# Side-chain replacements in a nanobody modelled against a muconolactone isomerase domain protein

The target was a muconolactone isomerase domain-containing protein from Actinomycetota.

Target sequence: MNSYMVVATFKDGVTQEEIRELIPAEQAQAKVLEEKGLLGVIKVAMPRRTVFIEAFAQDETDLASTIASLPLAKLWDLEFFATTPPAGTLPQ

Starting nanobody (the binder), numbered sequentially along the chain: QVQLQESGGGLVQAGGSLRLSCAASGSTSGIDKMGWYRQAPGKQREFVAISYGDITLRAGSVKGRFTISRDNAKNTVYLQMNSLEPEDTAVYYCNVGKRGVDYWGQGTQVTVSA

Predicted starting complex, target first:
């Protein structure tokens, strides 16, 4: 399993109504993925219309499949960064 | 059996633009992803962008500069590359997935000069 940080920014023109309509299904699917160990921390930065999603996948294709299963995904511009634990800068 | 035809590579000055195309033909029913990878000399192949279902996903390193799009009627994926930098110099490979099987293009060279 590789670790990723997905940066999801709502597309221009996406309305609050479109988002609200999908929230119940989004929360349900996010819970399913979290229980499978495919999602971790999710943080929202709404002044920037951005969601940060920690995700785990075998590769970028599996990552895309996981994110595509979220109802809100079609409303996002999506980029990712492959991540690793920070280098140890503190004494063990 | 999927055949891939790539085009659009070449030499461009830094700051310039290129548009890559990859057309899939043959047994194209069941294609679930189309995307782009690149490999610079002496480096491992790296992911650039993918079109999967209703979404696109791109590496953060190309945010704001590269856009992937797809014409499903033509089974063709495009990579619009703007604001090119010398670090974008690589062979770009089309990747198409069908029911867990990956198909790869021959690669097209993109060279960005200062």
């Amino acid at each position: 399993m590789n670790s990723y940080m997905v940066v999801a920014t709502f597309k221009d023109g996406v309305t609050q109504e479109e988002i609200r309509e999908l929230i119940p299904a989004e929360q349900a699917q996010a819970k399913v993925l979290e229980e499978k160990g495919l999602l971790g921390v999710i943080k929202v930065a709404m002044p920037r219309r951005t969601v940060f999603i920690e995700a785990f996948a075998q590769d970028e294709t599996d990552l895309a499949s996981t994110i595509a299963s979220l109802p809100l995904a079609k409303l996002w511009d999506l980029e990712f960064f492959a991540t690793t634990p920070p280098a140890g800068t503190l004494p063990q | 059996q999927v055949q891939l035809q790539e085009s659009g590579g070449g030499l461009v000055q830094a700051g310039g633009s290129l548009r890559l195309s990859c057309a899939a033909s043959g047994s194209t029913s069941g294609i679930d992803k189309m995307g782009w990878y690149r490999q610079a000399p002496g480096k491992q192949r790296e992911f650039v962008a993918i079109s999967y279902g209703d979404i696109t996903l791109r590496a953060g390193s190309v945010k704001g500069r590269f856009t992937i799009s797809r014409d499903n009627a033509k089974n063709t994926v495009y990579l619009q590359m703007n604001s090119l930098e010398p670090e974008d110099t690589a062979v770009y490979y089309c990747n198409v997935g069908k029911r867990g099987v990956d198909y790869w293009g021959q690669g097209t060279q993109v060279t960005v000069s200062a």

Every structure and effect reported here was computed rather than measured.

## Lys33→Tyr

Relative to the starting design, Lys33→Tyr in CDR1 made the nanobody a better predicted binder. Lysine had touched and hydrogen-bonded to Thr61, in a target helix. Tyrosine kept the contact without the bond, and binder Ile50 now reached Thr61 too, suggesting that snug packing outweighed the lost bond. The replacement was carried forward.

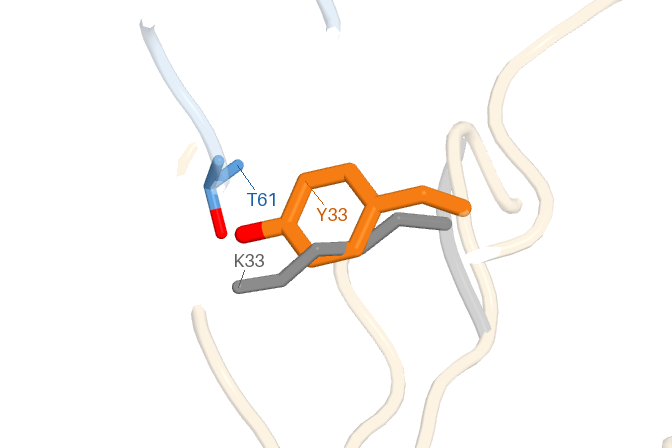
Lys33→Tyr beside Thr61, with the old side chain in gray, the new one in orange and target residues in blue. Throughout, dashed lines are the polar contacts of just the one model drawn; the text goes by what most predictions agree on, which may be fewer bonds.

## Arg58→Gly

In the modelled complex, the Arg58→Gly variant bound far less favorably than the best design so far. Arg58, in CDR2, had formed backbone hydrogen bonds with target strand residues Leu78 and Phe80. The variant could not be placed reliably. Glycine can make the same bonds, so its flexibility or the missing side chain may have undermined the pairing.

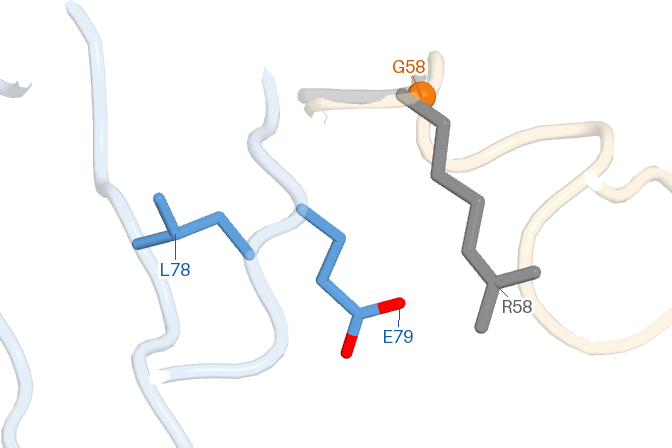
Arg58→Gly laid onto the earlier design's pose, with target Leu78 and Glu79.

## Tyr52→Ala

Judged against the best design so far, Tyr52→Ala in CDR2 greatly diminished predicted binding. Tyrosine had covered target Ala64, Ser65 and Ala68 and hydrogen-bonded to Ser65. Alanine made no lasting contact, and binder Ile55 exchanged target Ile67 for Ala64. These small helix residues probably needed a large partner to cover them.

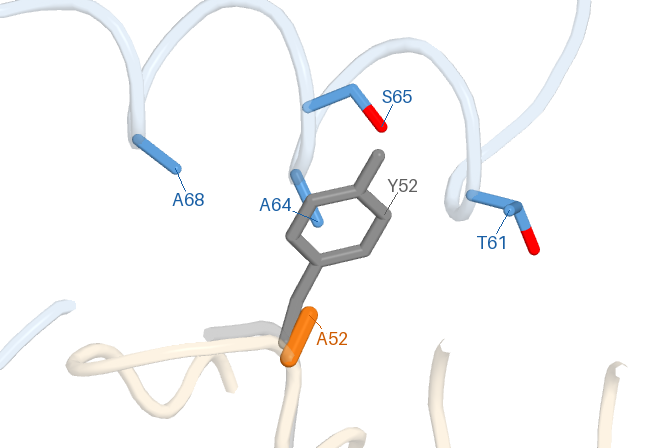
Tyr52→Ala with target Thr61, Ala64, Ser65 and Ala68.

## Leu57→Thr

When Leu57→Thr was introduced into CDR2, predicted binding weakened sharply. Leucine had bridged the target's helix (Leu63, Ala64) and strand (Leu78, Glu79, Phe80). Threonine touched only Leu78 and Phe80, hydrogen-bonding to the Leu78 backbone. The pose shifted, separating binder Ile55 from target Ile67 and binder Ala59 from target Phe80. A polar group apparently suited this largely hydrophobic site poorly.

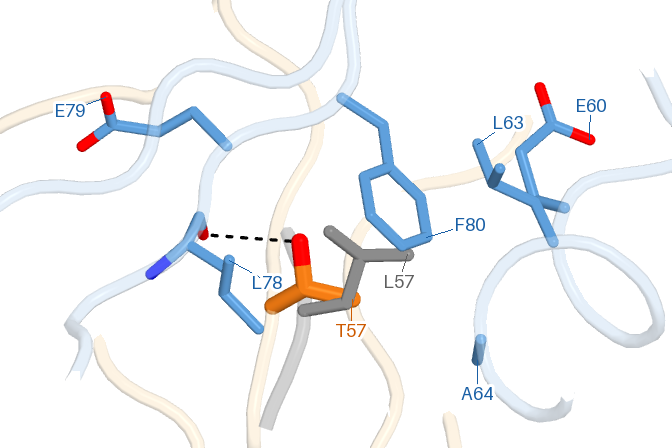
Leu57→Thr with target Leu63, Ala64 and Leu78 to Phe80.

## Ile55→Asn

The next replacement was Ile55→Asn in CDR2, and the outcome for predicted binding was a steep decline. Isoleucine had rested against target Ile67, Ala68, Ala73 and Leu78, whereas the variant's position on the target was uncertain. These nonpolar side chains offer an amide no hydrogen-bond partners, which may explain the loss.

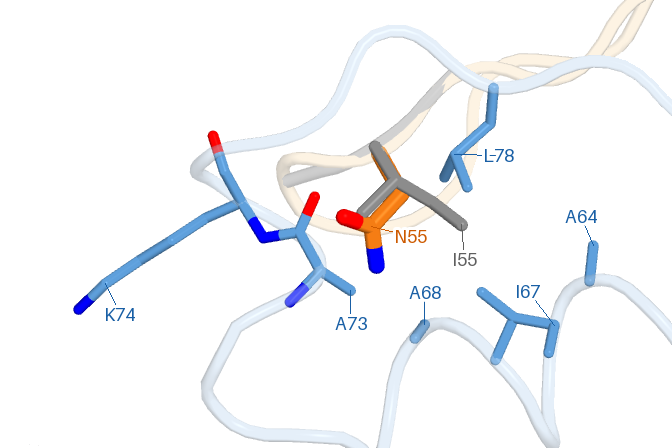
Ile55→Asn laid onto the earlier design's pose, with target Ile67, Ala68, Ala73 and Leu78.

## Leu57→Tyr

The binder was altered by Leu57→Tyr, and its predicted grip on the target was greatly loosened. No dependable binding arrangement emerged to replace leucine's bridge between helix and strand. The ring and its hydroxyl were plausibly too bulky or too polar for the space between target Leu63 and Phe80.

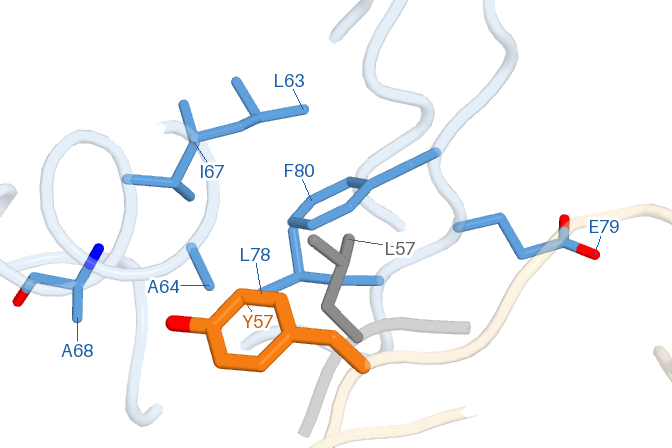
Leu57→Tyr with target Leu63, Ala64, Ile67 and Leu78 to Phe80.

## Leu57→Pro

Relative to the best design so far, Leu57→Pro gave a roughly equivalent predicted binder. Proline retained only target Leu78 and Phe80, and binder Ala59 lost Phe80. However, binder Tyr37 gained a hydrogen bond to target Thr61, and binder Ile55 reached target Ala64. These gains, or proline's rigid nonpolar ring, may have offset the losses. Leucine was retained.

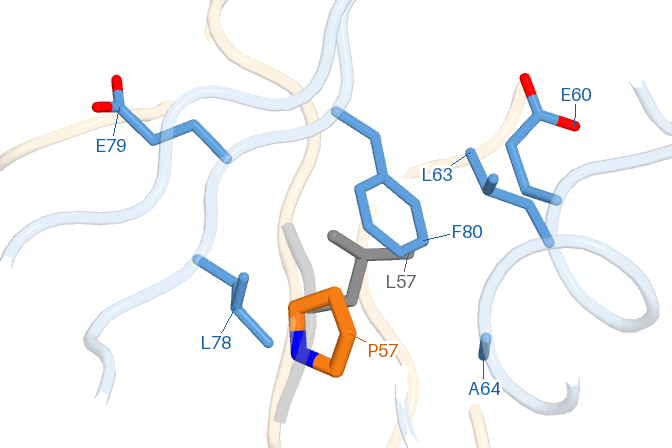
Leu57→Pro with target Leu63, Ala64 and Leu78 to Phe80.

## Tyr33→Arg

In the modelled complex, the Tyr33→Arg variant bound less favorably than the best design so far. Arginine still touched target Thr61, but binder Ile50 lost both Thr61 and Ala64, while binder Ile55 picked up Ala64. The flexible, charged chain seemed to support neighboring packing less well than the ring had.

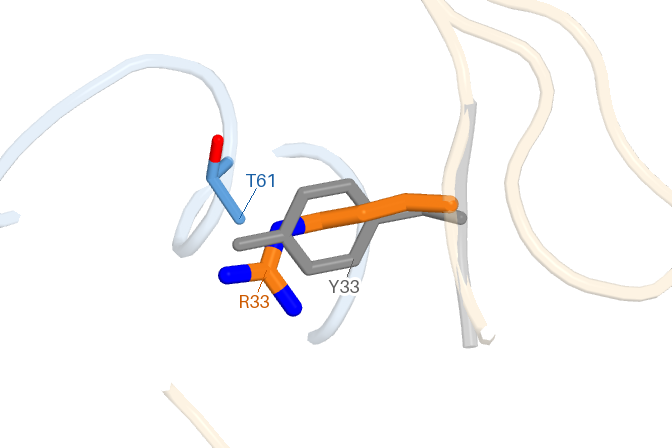
Tyr33→Arg with target Thr61.

## Tyr33→Gln

Judged against the best design so far, Tyr33→Gln conferred much weaker predicted binding. Whereas tyrosine had lain against target Thr61, glutamine only grazed it. The shorter polar chain probably could not supply the broad surface of an aromatic ring.

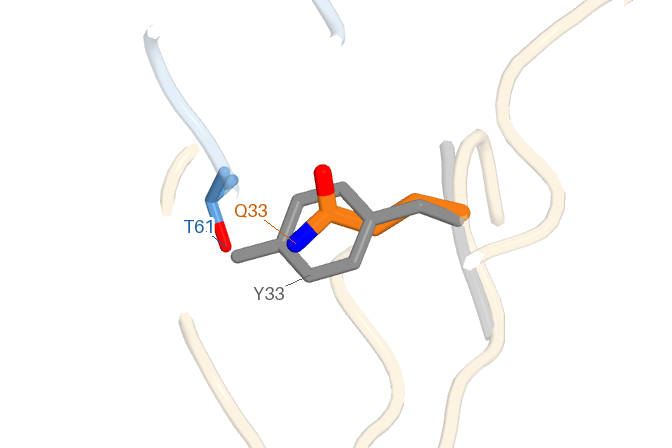
Tyr33→Gln with target Thr61.

## Arg58→Lys

With Arg58→Lys introduced, predicted binding stayed about the same. Lysine preserved the backbone hydrogen bonds to target Leu78 and Phe80. Both side chains are long and positively charged, which may suit a position beside the acidic target Glu79. Arginine was retained.

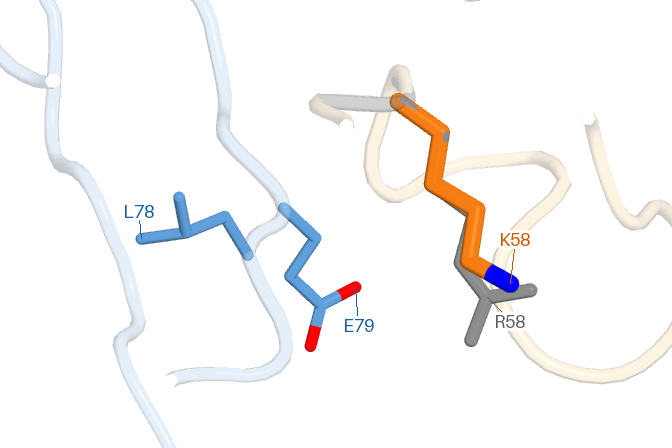
Arg58→Lys with target Leu78 and Glu79.

## Ile50→Phe

The replacement Ile50→Phe was made in CDR2, and the result was a large decline in predicted binding. Isoleucine had contacted target Thr61 and Ala64, but phenylalanine kept only Thr61. Binder Ile55 also lost target Ile67, although binder Arg58 gained a salt bridge to target Glu79. The larger ring may have disturbed the fit along the helix.

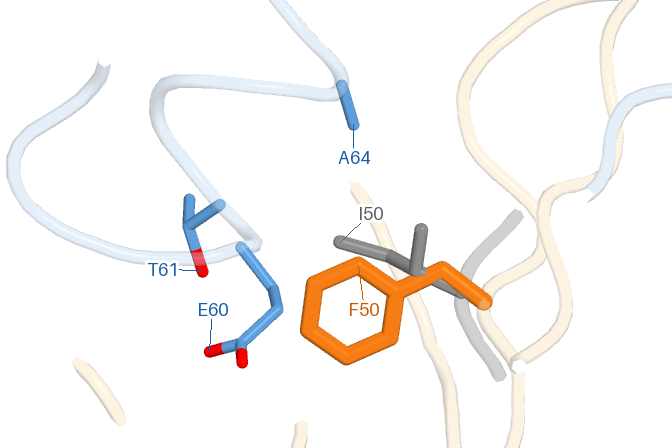
Ile50→Phe with target Glu60, Thr61 and Ala64.

## Leu57→Gln

Altering the binder by Leu57→Gln loosened its predicted grip considerably. Leucine's contacts with the target helix and strand gave way to a complex that could not be modelled with confidence. Glutamine is close to leucine in size, so burying its amide among target Leu63, Leu78 and Phe80 was the likelier problem.

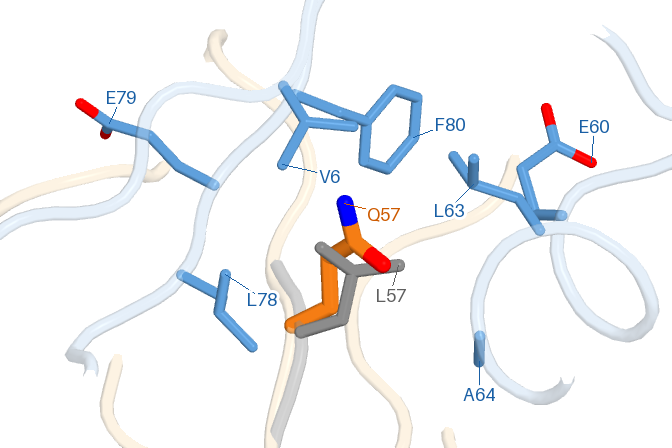
Leu57→Gln laid onto the earlier design's pose, with target Leu63, Ala64 and Leu78 to Phe80.

## Arg58→Tyr

Relative to the best design so far, Arg58→Tyr made the nanobody a far poorer predicted binder. Arginine's backbone had paired with target Leu78 and Phe80, but the variant had no well-defined placement. Since lysine was tolerated and glycine and tyrosine were not, this position appeared to need a long, basic side chain rather than bulk alone.

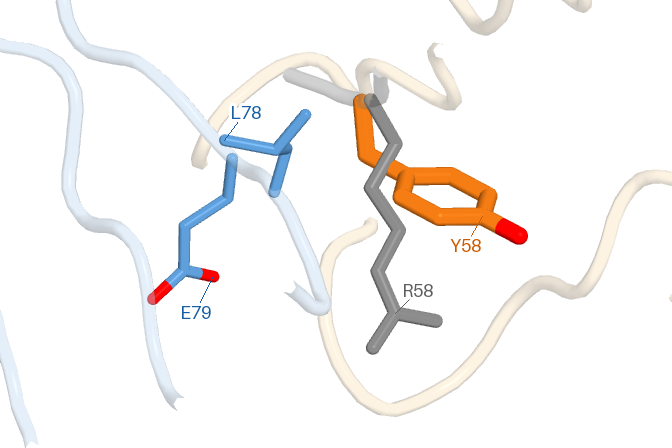
Arg58→Tyr laid onto the earlier design's pose, with target Leu78 and Glu79.

## Leu57→Phe

In the modelled complex, the Leu57→Phe variant bound much less favorably than the best design so far. Phenylalanine kept leucine's target contacts except Glu79 and added Val6 and Ile67, while binder Ile55 lost Ile67. The wider reach brought no benefit, perhaps because the ring crowded its neighbor. Together with tyrosine, this suggested a size limit at the site.

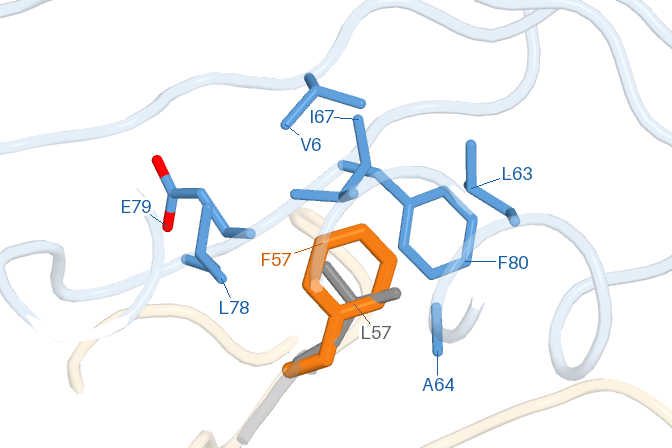
Leu57→Phe with target Val6, Leu63, Ala64, Ile67 and Leu78 to Phe80.

## Ala59→Val

Judged against the best design so far, Ala59→Val in CDR2 conferred improved predicted binding. Both residues contacted only target Phe80, so the gain involved no new partner. Valine's extra methyl groups may have covered the aromatic ring more fully, and its branched shape also favors an extended backbone. The replacement was carried forward alongside Tyr33.

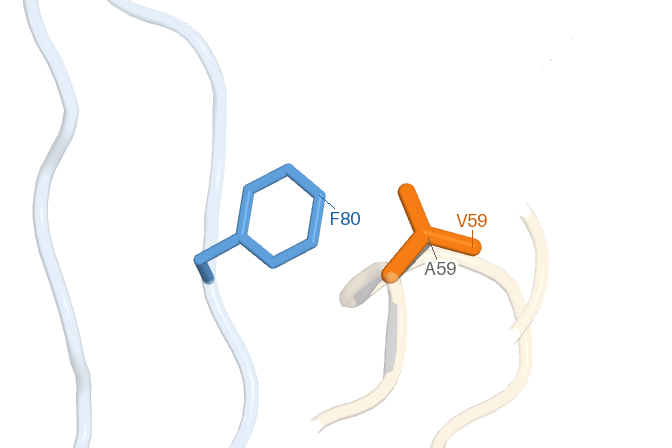
Ala59→Val with target Phe80.

## Ile55→Pro

When Ile55→Pro was introduced into the new best design, predicted binding weakened greatly. Isoleucine had occupied the patch formed by target Ile67, Ala68, Ala73 and Leu78, and the variant's placement was unreliable. Proline is nonpolar but short and restricts the backbone. With asparagine also disfavored, the site seemed to require a projecting hydrophobic side chain.

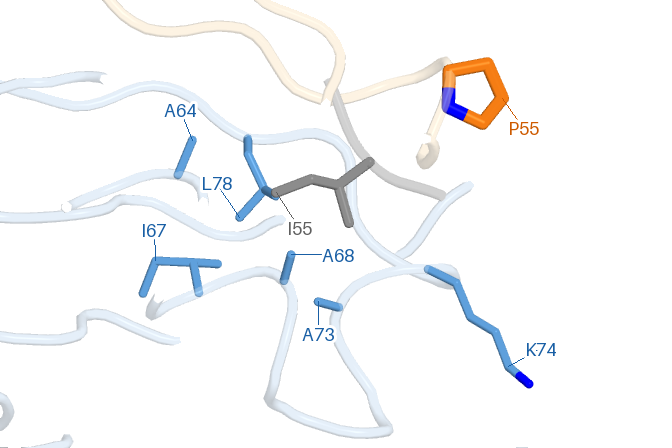
Ile55→Pro laid onto the earlier design's pose, with target Ile67, Ala68, Ala73 and Leu78.

## Tyr33→Leu

The replacement Tyr33→Leu was made, and the outcome for predicted binding was a large decline. Leucine still touched target Thr61, but binder Ile50 no longer did. Hydrophobicity alone was apparently insufficient. Reach may have mattered, since the shorter leucine and glutamine both cost more than arginine had.

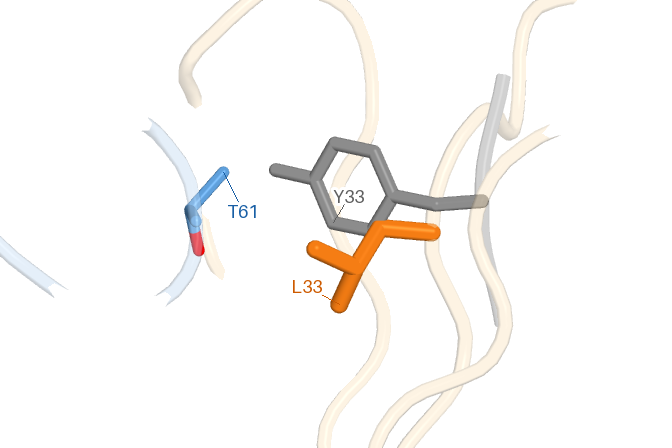
Tyr33→Leu with target Thr61.

## Leu57→Gly

The binder was altered by Leu57→Gly, and its predicted grip was loosened. Without leucine's bridging side chain, the position only brushed target Leu78 and Phe80. Binder Arg58 lost contact with target Glu79, and binder Val59 with target Phe80. The decline was milder than with the polar or aromatic replacements, so an empty site may have cost less than an ill-fitting occupant.

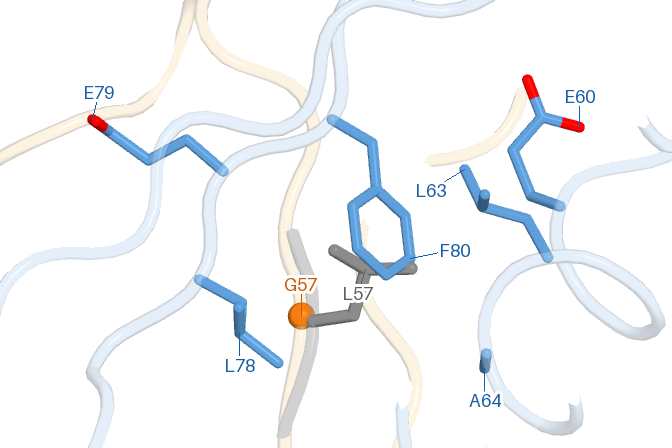
Leu57→Gly with target Leu63, Ala64 and Leu78 to Phe80.

## What the predictions favored for this target

The best design overall carried Lys33→Tyr/Ala59→Val. It was predicted to bind far better than the starting design, and its interface was modelled with confidence.

Final sequence: QVQLQESGGGLVQAGGSLRLSCAASGSTSGIDYMGWYRQAPGKQREFVAISYGDITLRVGSVKGRFTISRDNAKNTVYLQMNSLEPEDTAVYYCNVGKRGVDYWGQGTQVTVSA

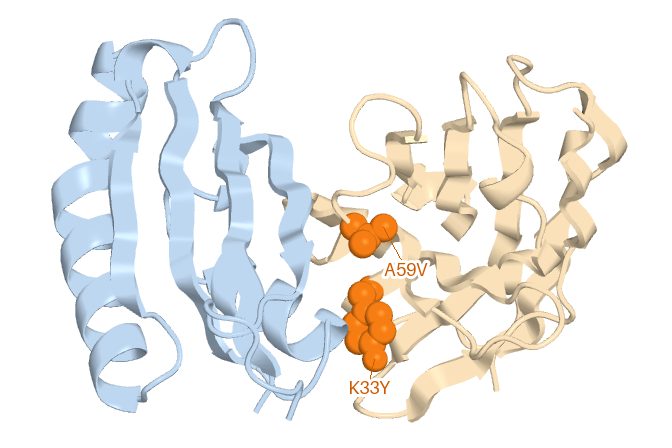
The whole final complex, with the target in pale blue, the binder in pale orange and the Lys33→Tyr/Ala59→Val side chains as orange spheres.

Along the target's helical surface, the predictions favored close, mostly nonpolar packing. They preferred binder Tyr33 against target Thr61, and binder Ile50 against Thr61 and Ala64. Binder Tyr52 covered target Ala64, Ser65 and Ala68, bonding to Ser65, while binder Ile55 filled the hydrophobic patch around target Ile67 and Leu78. Between helix and strand, binder position 57 favored a moderately sized aliphatic residue, with proline the only tested match for leucine.

Along the target strand, the predictions favored backbone pairing with Leu78 and Phe80, arginine or lysine at binder position 58, and valine over alanine at 59. The binder's framework also took part, although these positions were not varied: Phe47 contacted target Glu60 and Phe80, Gly60 formed a backbone hydrogen bond with Phe80, and Lys63 made a salt bridge with Glu79.

In the binder, the predictions argued against polar residues at 55 and 57, aromatic rings at 50, 57 and 58, and proline at 55. They also disfavored trimming 52 to alanine or 57 and 58 to glycine, and every nonaromatic residue tried at 33.